The target is a bacterial PD(D/E)XK endonuclease domain-containing protein.

Target sequence: MAETKRKGDIGEAMIMADILRRGYKIAIPWGEDWSFDLIAYRKNVFERVQCKYIKSDGRALHIPCRSINNWSIRKYTKNDIDWLVAYDKTTNCCYYISSDILGSGMSSITLRFKKSKNNQYKNIRWAEDFKEF

Starting nanobody, numbered sequentially along the chain: EVQLVESGGGVVQPGGSLRLSCVASRIDIDDNMMAWYRQTPGNQRDWLATIKDETKTKYADSVKGRFTVSRDNAKNTVYLQMNSLRPEDTALYYCRDEILDYWGQGTLVTVSS

In silico complex, binder last:
């Protein structure tokens, strides 16, 4: 069935709506073979946005930082996109990850909603810090 | 703490069958590309099978026709049905979420007389 496509379409629609609510413009690339889903125009700059639909467990959001083309897998880098944006069904929020964070490539990134039992380490990425665009 | 937990491994005679299970926790594997790998001591992990969705699968030539990968999204579980097992199939078998790049700890399959 088309459930995967429907979820993807929902993710893109929610992210487009969120960007529009912030007062920015959206452009949709025509055709296939683009490494991103949409273009945001903000502060006189066109930015390439890759969209992800995720259903988190409410404790942490695990965002894939890779694309699948047929059976091949490639990591996103700043050469491919400017922003990786995840719509999380569970929190009904969009989370904006700058491609600067991805560096030369990451498999995934984890944003936490809740403290872990061993909250002694300082390199935690909190989801609340990724709501700004 | 994302976990993929494989089970169903054991000792079986040549020609026998086993079904492996991989249960995911803390992530929803619905629509994720999931795969099975195996590893013998001193060697790299060998890819065996991938499932993109309920109907789209791909297999390594060495297991095609003998192994079947499937999923039950309601149980957050991926399966590997292994038939016509051979001594060469003896290995530690791993489940992988290809989207998020998480691995299980593995389950041991031994095929011996």
């Amino acid at each position: 069935m088309a459930e995967t496509k429907r979820k993807g379409d929902i993710g893109e629609a929610m992210i487009m709506a969120d960007i529009l609510r912030r007062g920015y413009k959206i452009a949709i690339p025509w055709g296939e073979d683009w490494s991103f889903d949409l273009i945001a125009y903000r502060k006189n700059v066109f930015e390439r946005v890759q969209c992800k639909y995720i259903k988190s467990d409410g404790r942490a959001l695990h965002i894939p930082c890779r694309s699948i083309n047929n059976w091949s897998i490639r990591k996103y880098t700043k050469n491919d996109i400017d922003w990786l944006v995840a719509y999380d069904k569970t929190t009904n929020c969009c989370y904006y990850i700058s491609s600067d964070i991805l560096g030369s490539g990451m498999s995934s990134i984890t944003l936490r909603f809740k403290k872990s039992k061993n909250n002694q380490y300082k390199n935690i990425r909190w989801a609340e810090d990724f709501k700004e665009f | 703490e994302v976990q993929l937990v494989e089970s169903g491994g054991g000792v079986v005679q040549p020609g026998g069958s086993l079904r492996l299970s991989c249960v995911a926790s803390r992530i929803d594997i619905d629509d994720n590309m999931m795969a099975w790998y195996r590893q013998t001591p001193g060697n790299q992990r060998d890819w065996l099978a991938t499932i993109k969705d309920e109907t789209k699968t791909k297999y390594a030539d060495s297991v095609k026709g003998r192994f079947t990968v499937s999923r039950d999204n309601a149980k957050n579980t991926v399966y590997l049905q292994m038939n016509s097992l051979r001594p060469e199939d003896t290995a530690l078998y791993y489940c992988r979420d290809e989207i998020l790049d998480y691995w299980g700890q593995g389950t041991l399959v031994t095929v011996s007389s």

No binder here has been made or tested; all structures and binding effects are computed.

The first variant swaps R to K at position 26, K to Y at 58, E to G at 98 and D to E at 101. R26 and D101 form salt bridges with target D57 and R66, K58 rests on target W71, and E98's backbone hydrogen-bonds to R66. Modelled with the target, the variant is seemingly a far weaker binder than the start. No reliable pose emerges to explain why.

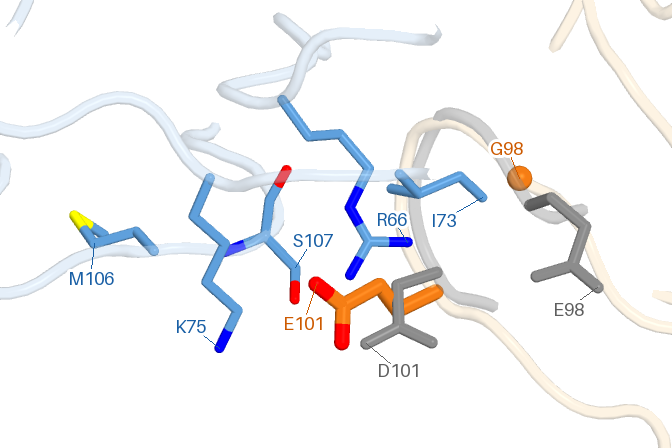
D to E at 101 and E to G at 98, overlaid on the earlier pose near target R66 and S107, with old side chains gray, new ones orange and target residues blue. Only one of the repeated predictions is pictured each time, with dashes for its possible hydrogen bonds; the description keeps to bonds found in a majority of the models.

Next come R to W at position 26, K to M at 56, R to K at 96 and Y to Q at 102. R26 pairs with target D57, K56 grazes target W71, R96 sits near the like-charged target R66, and Y102 hydrogen-bonds to target H62. The variant is predicted to badly underperform the start. Its placement is uncertain, so no swap can be singled out.

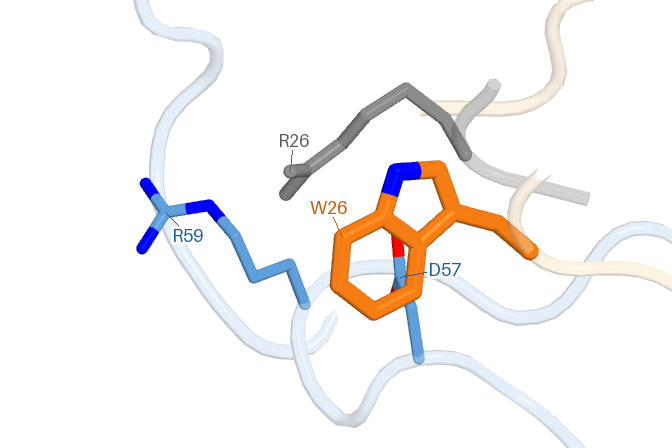
R to W at 26, beside target D57 and R59.

R to K at position 26 and D to W at 101 alter the partners of target D57 and of target R66 and S107. Carrying both, the binder is probably much weaker than the start. No dependable pose forms; lysine's shorter reach and the lost negative charge are both possible causes.

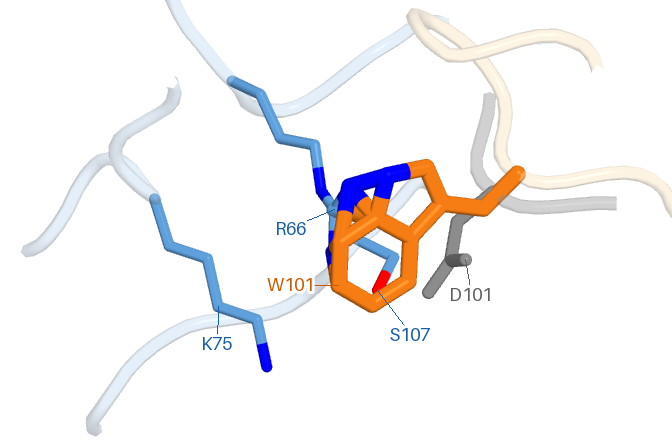
D to W at 101, beside target R66 and S107.

Another variant takes T to I at position 50, K to R at 52, D to N at 101 and Y to T at 102. CDR2 residues T50 and K52 lie against target W71, while CDR3 residues D101 and Y102 bond to target R66 and H62. Relative to the start, the swaps seem to strongly disfavor complex formation in the model. The pose is too uncertain to assign a cause.

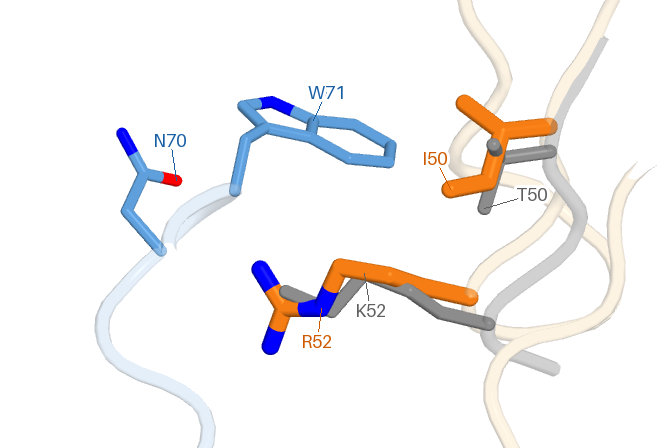
K to R at 52 and T to I at 50, beside target N70 and W71.

E to D at position 54 shortens a CDR2 residue with no lasting target contact. The modelled variant is seemingly a stronger binder and becomes the best design so far. D54 makes no lasting contact either, but binder D53 gains a hydrogen bond to target T4, while binder D101 loses its salt bridge to target R66. The benefit may come indirectly, through loop shape.

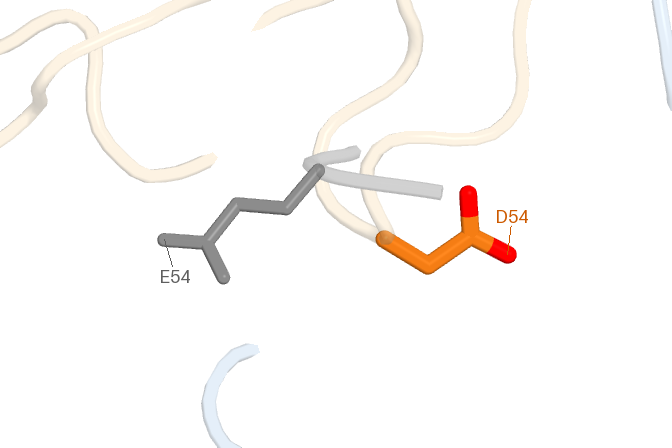
E to D at 54, with the old binder overlaid on the new pose and no target residue near enough to draw.

Y to G at position 102 removes a ring that now only brushes target H62, S108 and T110. The variant is predicted to underperform the best design so far. G102 has no stable contact, binder L100 loses its backbone hydrogen bond to S108, and binder K56 leaves target W71. Glycine's flexibility may loosen CDR3.

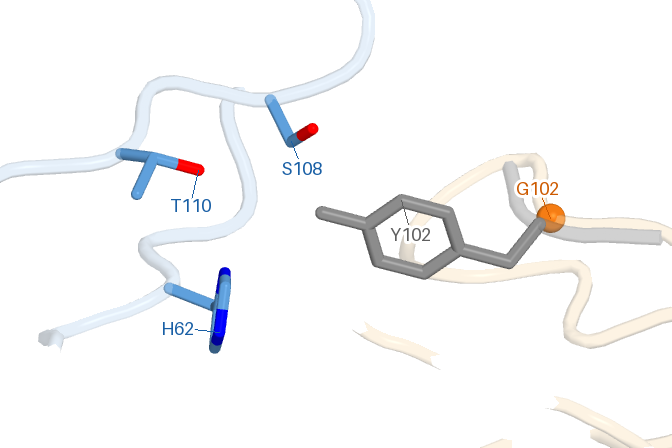
Y to G at 102, beside target H62, S108 and T110.

R to Y at position 26 replaces the CDR1 arginine that pairs with target D57 and lies against target R59. With this swap, the binder is probably weaker than the best design so far. Y26 packs against D57 but cannot form a salt bridge, and a new one between binder D28 and target K55 apparently does not compensate.

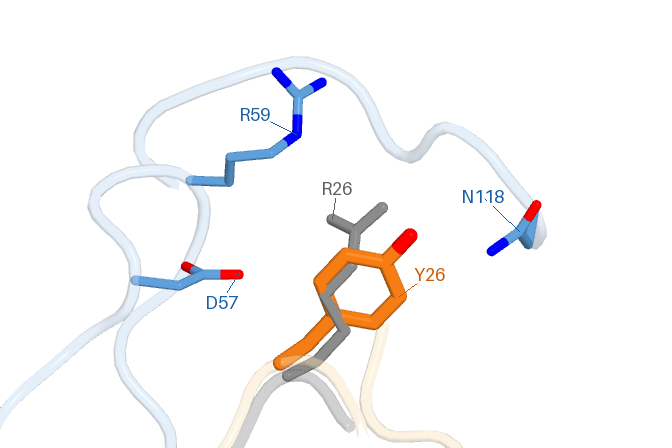
R to Y at 26, beside target D57 and R59.

The next swaps are T to L at position 57, K to M at 58, R to E at 96 and Y to S at 102. T57 and K58 touch target W71, R96 neighbors target R66, and Y102 skims target H62. Together they are predicted to strongly disfavor complex formation relative to the best design so far. E96 could in principle attract R66, but no trustworthy pose shows whether it does.

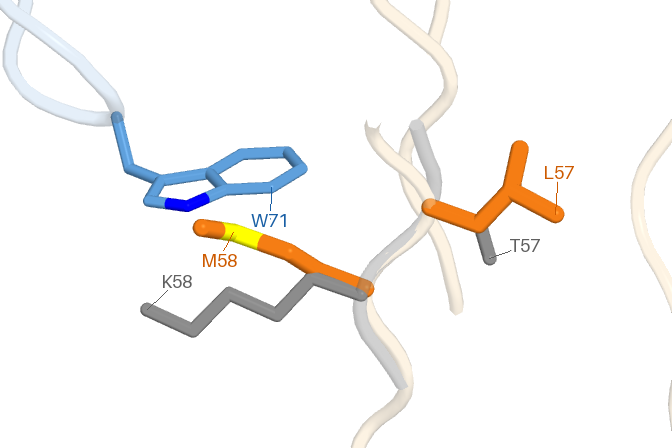
K to M at 58 and T to L at 57, overlaid on the earlier pose near target W71.

D to E at position 30 and E to F at 98 change residues that, respectively, pair with target K7 and contact target R66 and I73. In the model, this is seemingly a weaker binder than the best design so far. Those contacts survive, but E30 approaches the like-charged target E3 and binder L100 loses its bond to target S108. Either may outweigh the restored salt bridge from binder D101 to R66.

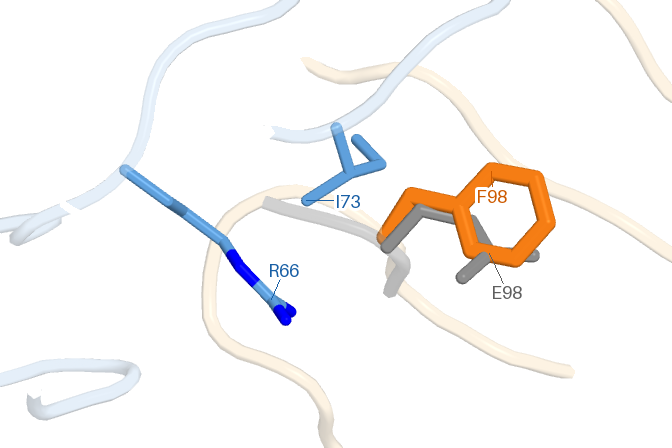
E to F at 98, beside target R66 and I73.

Next are D to N at position 31, R to L at 96, I to F at 99 and Y to F at 102. D31 bonds to target T4 and K7, R96 is near target R66, I99 sits on target P64 and I68, and Y102 brushes target H62. The variant is predicted to fall far short of the best design so far. F99 keeps its packing, but N31 only grazes T4 and K7, and binder D53 also releases T4. A looser hold on this helix may contribute.

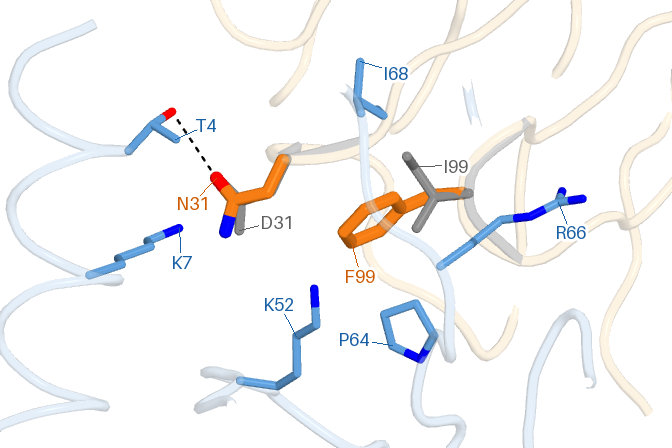
I to F at 99 and D to N at 31, beside target P64, I68, T4 and K7.

This variant combines D to F at position 31, M to Y at 33, E to Y at 98 and L to Q at 100. On the target, D31 holds T4 and K7, M33 covers I68, W71 and I73, E98 meets R66, and L100 contacts H62, P64 and S108. It is probably a much weaker binder than the best design so far. F31 packs broadly without polar bonds, Y33 keeps only I68, Y98 drops the R66 bond and Q100 leaves H62. The losses plausibly add up.

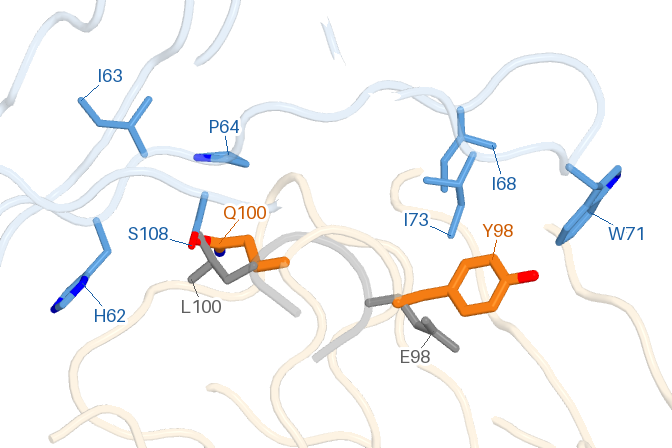
L to Q at 100 and E to Y at 98, beside target H62, P64, I68 and I73.

R to L at position 26 again replaces the partner of target D57. Relative to the best design so far, it seems to strongly disfavor the modelled complex. L26 scarcely reaches D57, and binder D53 loses its bond to target T4. Leucine offers neither arginine's charge nor tyrosine's packing, which may explain the larger drop.

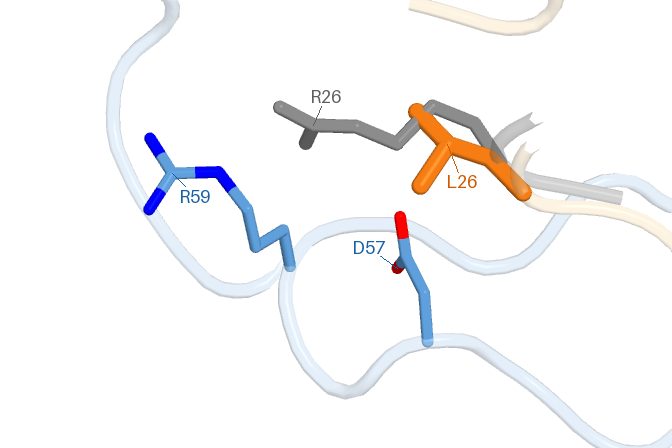
R to L at 26, beside target D57 and R59.

Next come D to W at position 31, M to I at 33, K to W at 52 and E to Q at 98. On the target, D31 bonds to T4 and K7, M33 spans I68, W71 and I73, K52 lies on W71, and E98 contacts R66 and I73. The modelled variant is seemingly a weaker binder than the best design so far. W31 spreads onto target Y53 through K55, and W52 keeps W71, but I33 loses its contacts and binder positions 30 and 31 lose their K7 salt bridges. The extra packing apparently cannot make up for this.

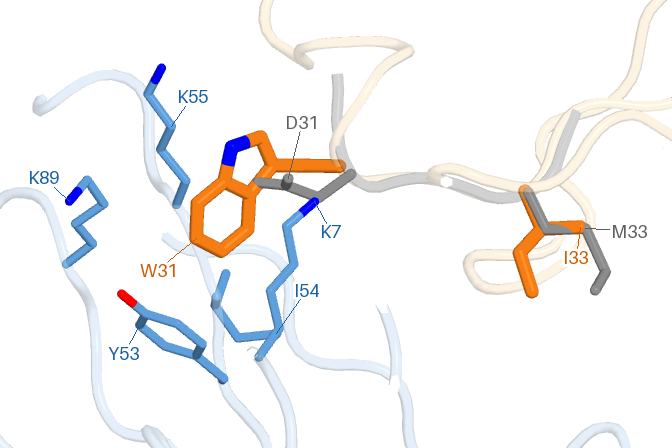
D to W at 31 and M to I at 33 near target K7, Y53 and K55, with the old binder overlaid on the new pose.

R to Y at position 26 now joins K to H at 56, changing contacts with target D57 and W71. The variant is predicted to greatly underperform the best design so far. H56 still meets W71, but Y26 only brushes D57 and binder D53 releases target T4. The drop exceeds that of Y26 alone, suggesting H56 adds a cost here.

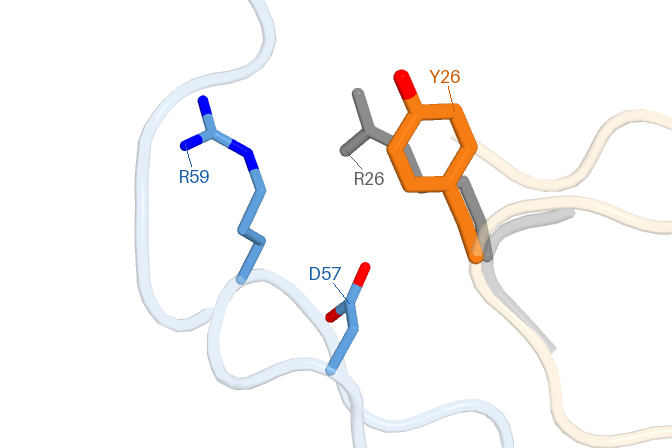
R to Y at 26, beside target D57 and R59.

Another variant carries D to I at position 53, T to A at 57, R to K at 96 and L to I at 100. On the target, D53 bonds to T4, T57 grazes W71, R96 is near R66, and L100 rests on H62 and P64. It is probably a far weaker binder than the best design so far. Without a credible pose, the cause stays open.

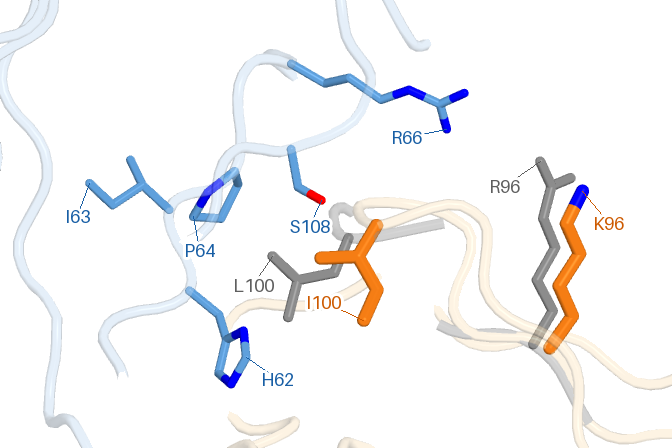
L to I at 100 and R to K at 96, beside target H62, P64 and R66.

D to E at position 28 and I to L at 99 change a residue just reaching target K55 and one lying on target P64 and I68. The pair is predicted to favor complex formation, and this becomes the best design so far. L99 keeps the packing, while E28 forms a salt bridge with K55. Glutamate's extra reach is a plausible reason, though neither swap is assessed alone.

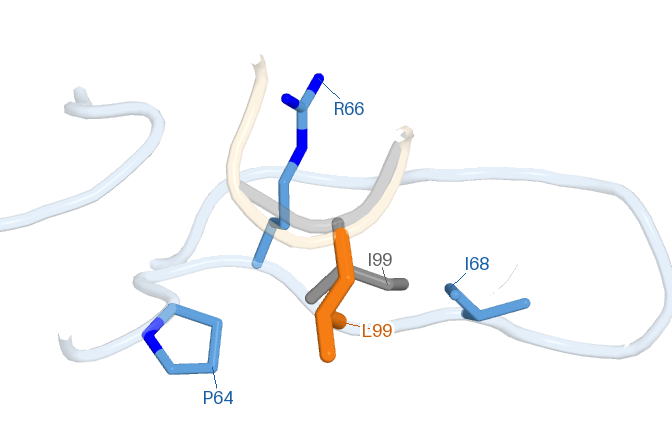
I to L at 99, beside target P64, R66 and I68.

Then come D to Q at position 31, N to D at 32, K to R at 52 and L to Y at 100. N32 has no lasting contact; on the target, D31 holds T4 and K7, K52 lies on W71, and L100 meets H62, P64 and S108. The modelled variant is seemingly a stronger binder than the best design so far and replaces it. Q31 hydrogen-bonds to the backbone of target Y53, R52 to target N70, and Y100 to the backbone of H62 while packing along H62 through P64. D32 grazes target I68. Binder E28 picks up the K7 salt bridge that position 31 gives up. These gains may jointly outweigh the lost hydrogen bonds of binder D53 and Y102.

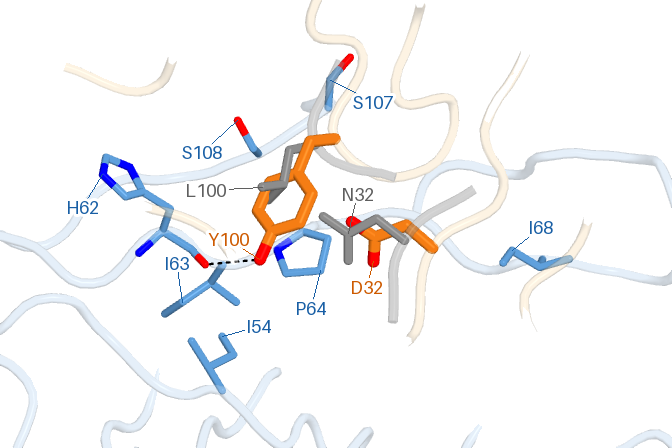
L to Y at 100 and N to D at 32, beside target H62, I63, P64 and I68.

The overall best design carries E28, Q31, D32, R52, D54, L99 and Y100, and is predicted to bind far better than the start.

Final sequence: EVQLVESGGGVVQPGGSLRLSCVASRIEIDQDMMAWYRQTPGNQRDWLATIRDDTKTKYADSVKGRFTVSRDNAKNTVYLQMNSLRPEDTALYYCRDELYDYWGQGTLVTVSS

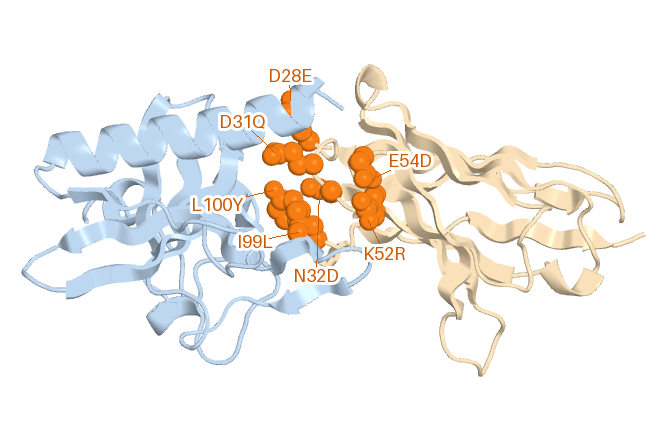
The final complex, with the target pale blue, the binder pale orange and side chains that differ from the start as orange spheres.

The predictions favor a CDR1 with complementary charges: arginine at 26 for target D57, and acids at 28 and 30 for target K55 and K7. Position 31 can be neutral, as glutamine, in a design where those acids cover K7. Binder M33, T50, R52, K56 and K58 gather around target W71, mostly with long, flexible side chains, and aspartate is preferred to glutamate at 54. In CDR3, the favored design has leucine at 99 on target P64 and I68, tyrosine at 100 for packing and a backbone bond at target H62, and aspartate at 101 for target R66 and S107.

The clearest things to avoid, by prediction, are tyrosine or leucine at 26 and glycine at 102. Aromatics at 31 and replacements for M33 or D101 appear only in variants predicted to be weaker, but always alongside other swaps, so those cautions are less certain.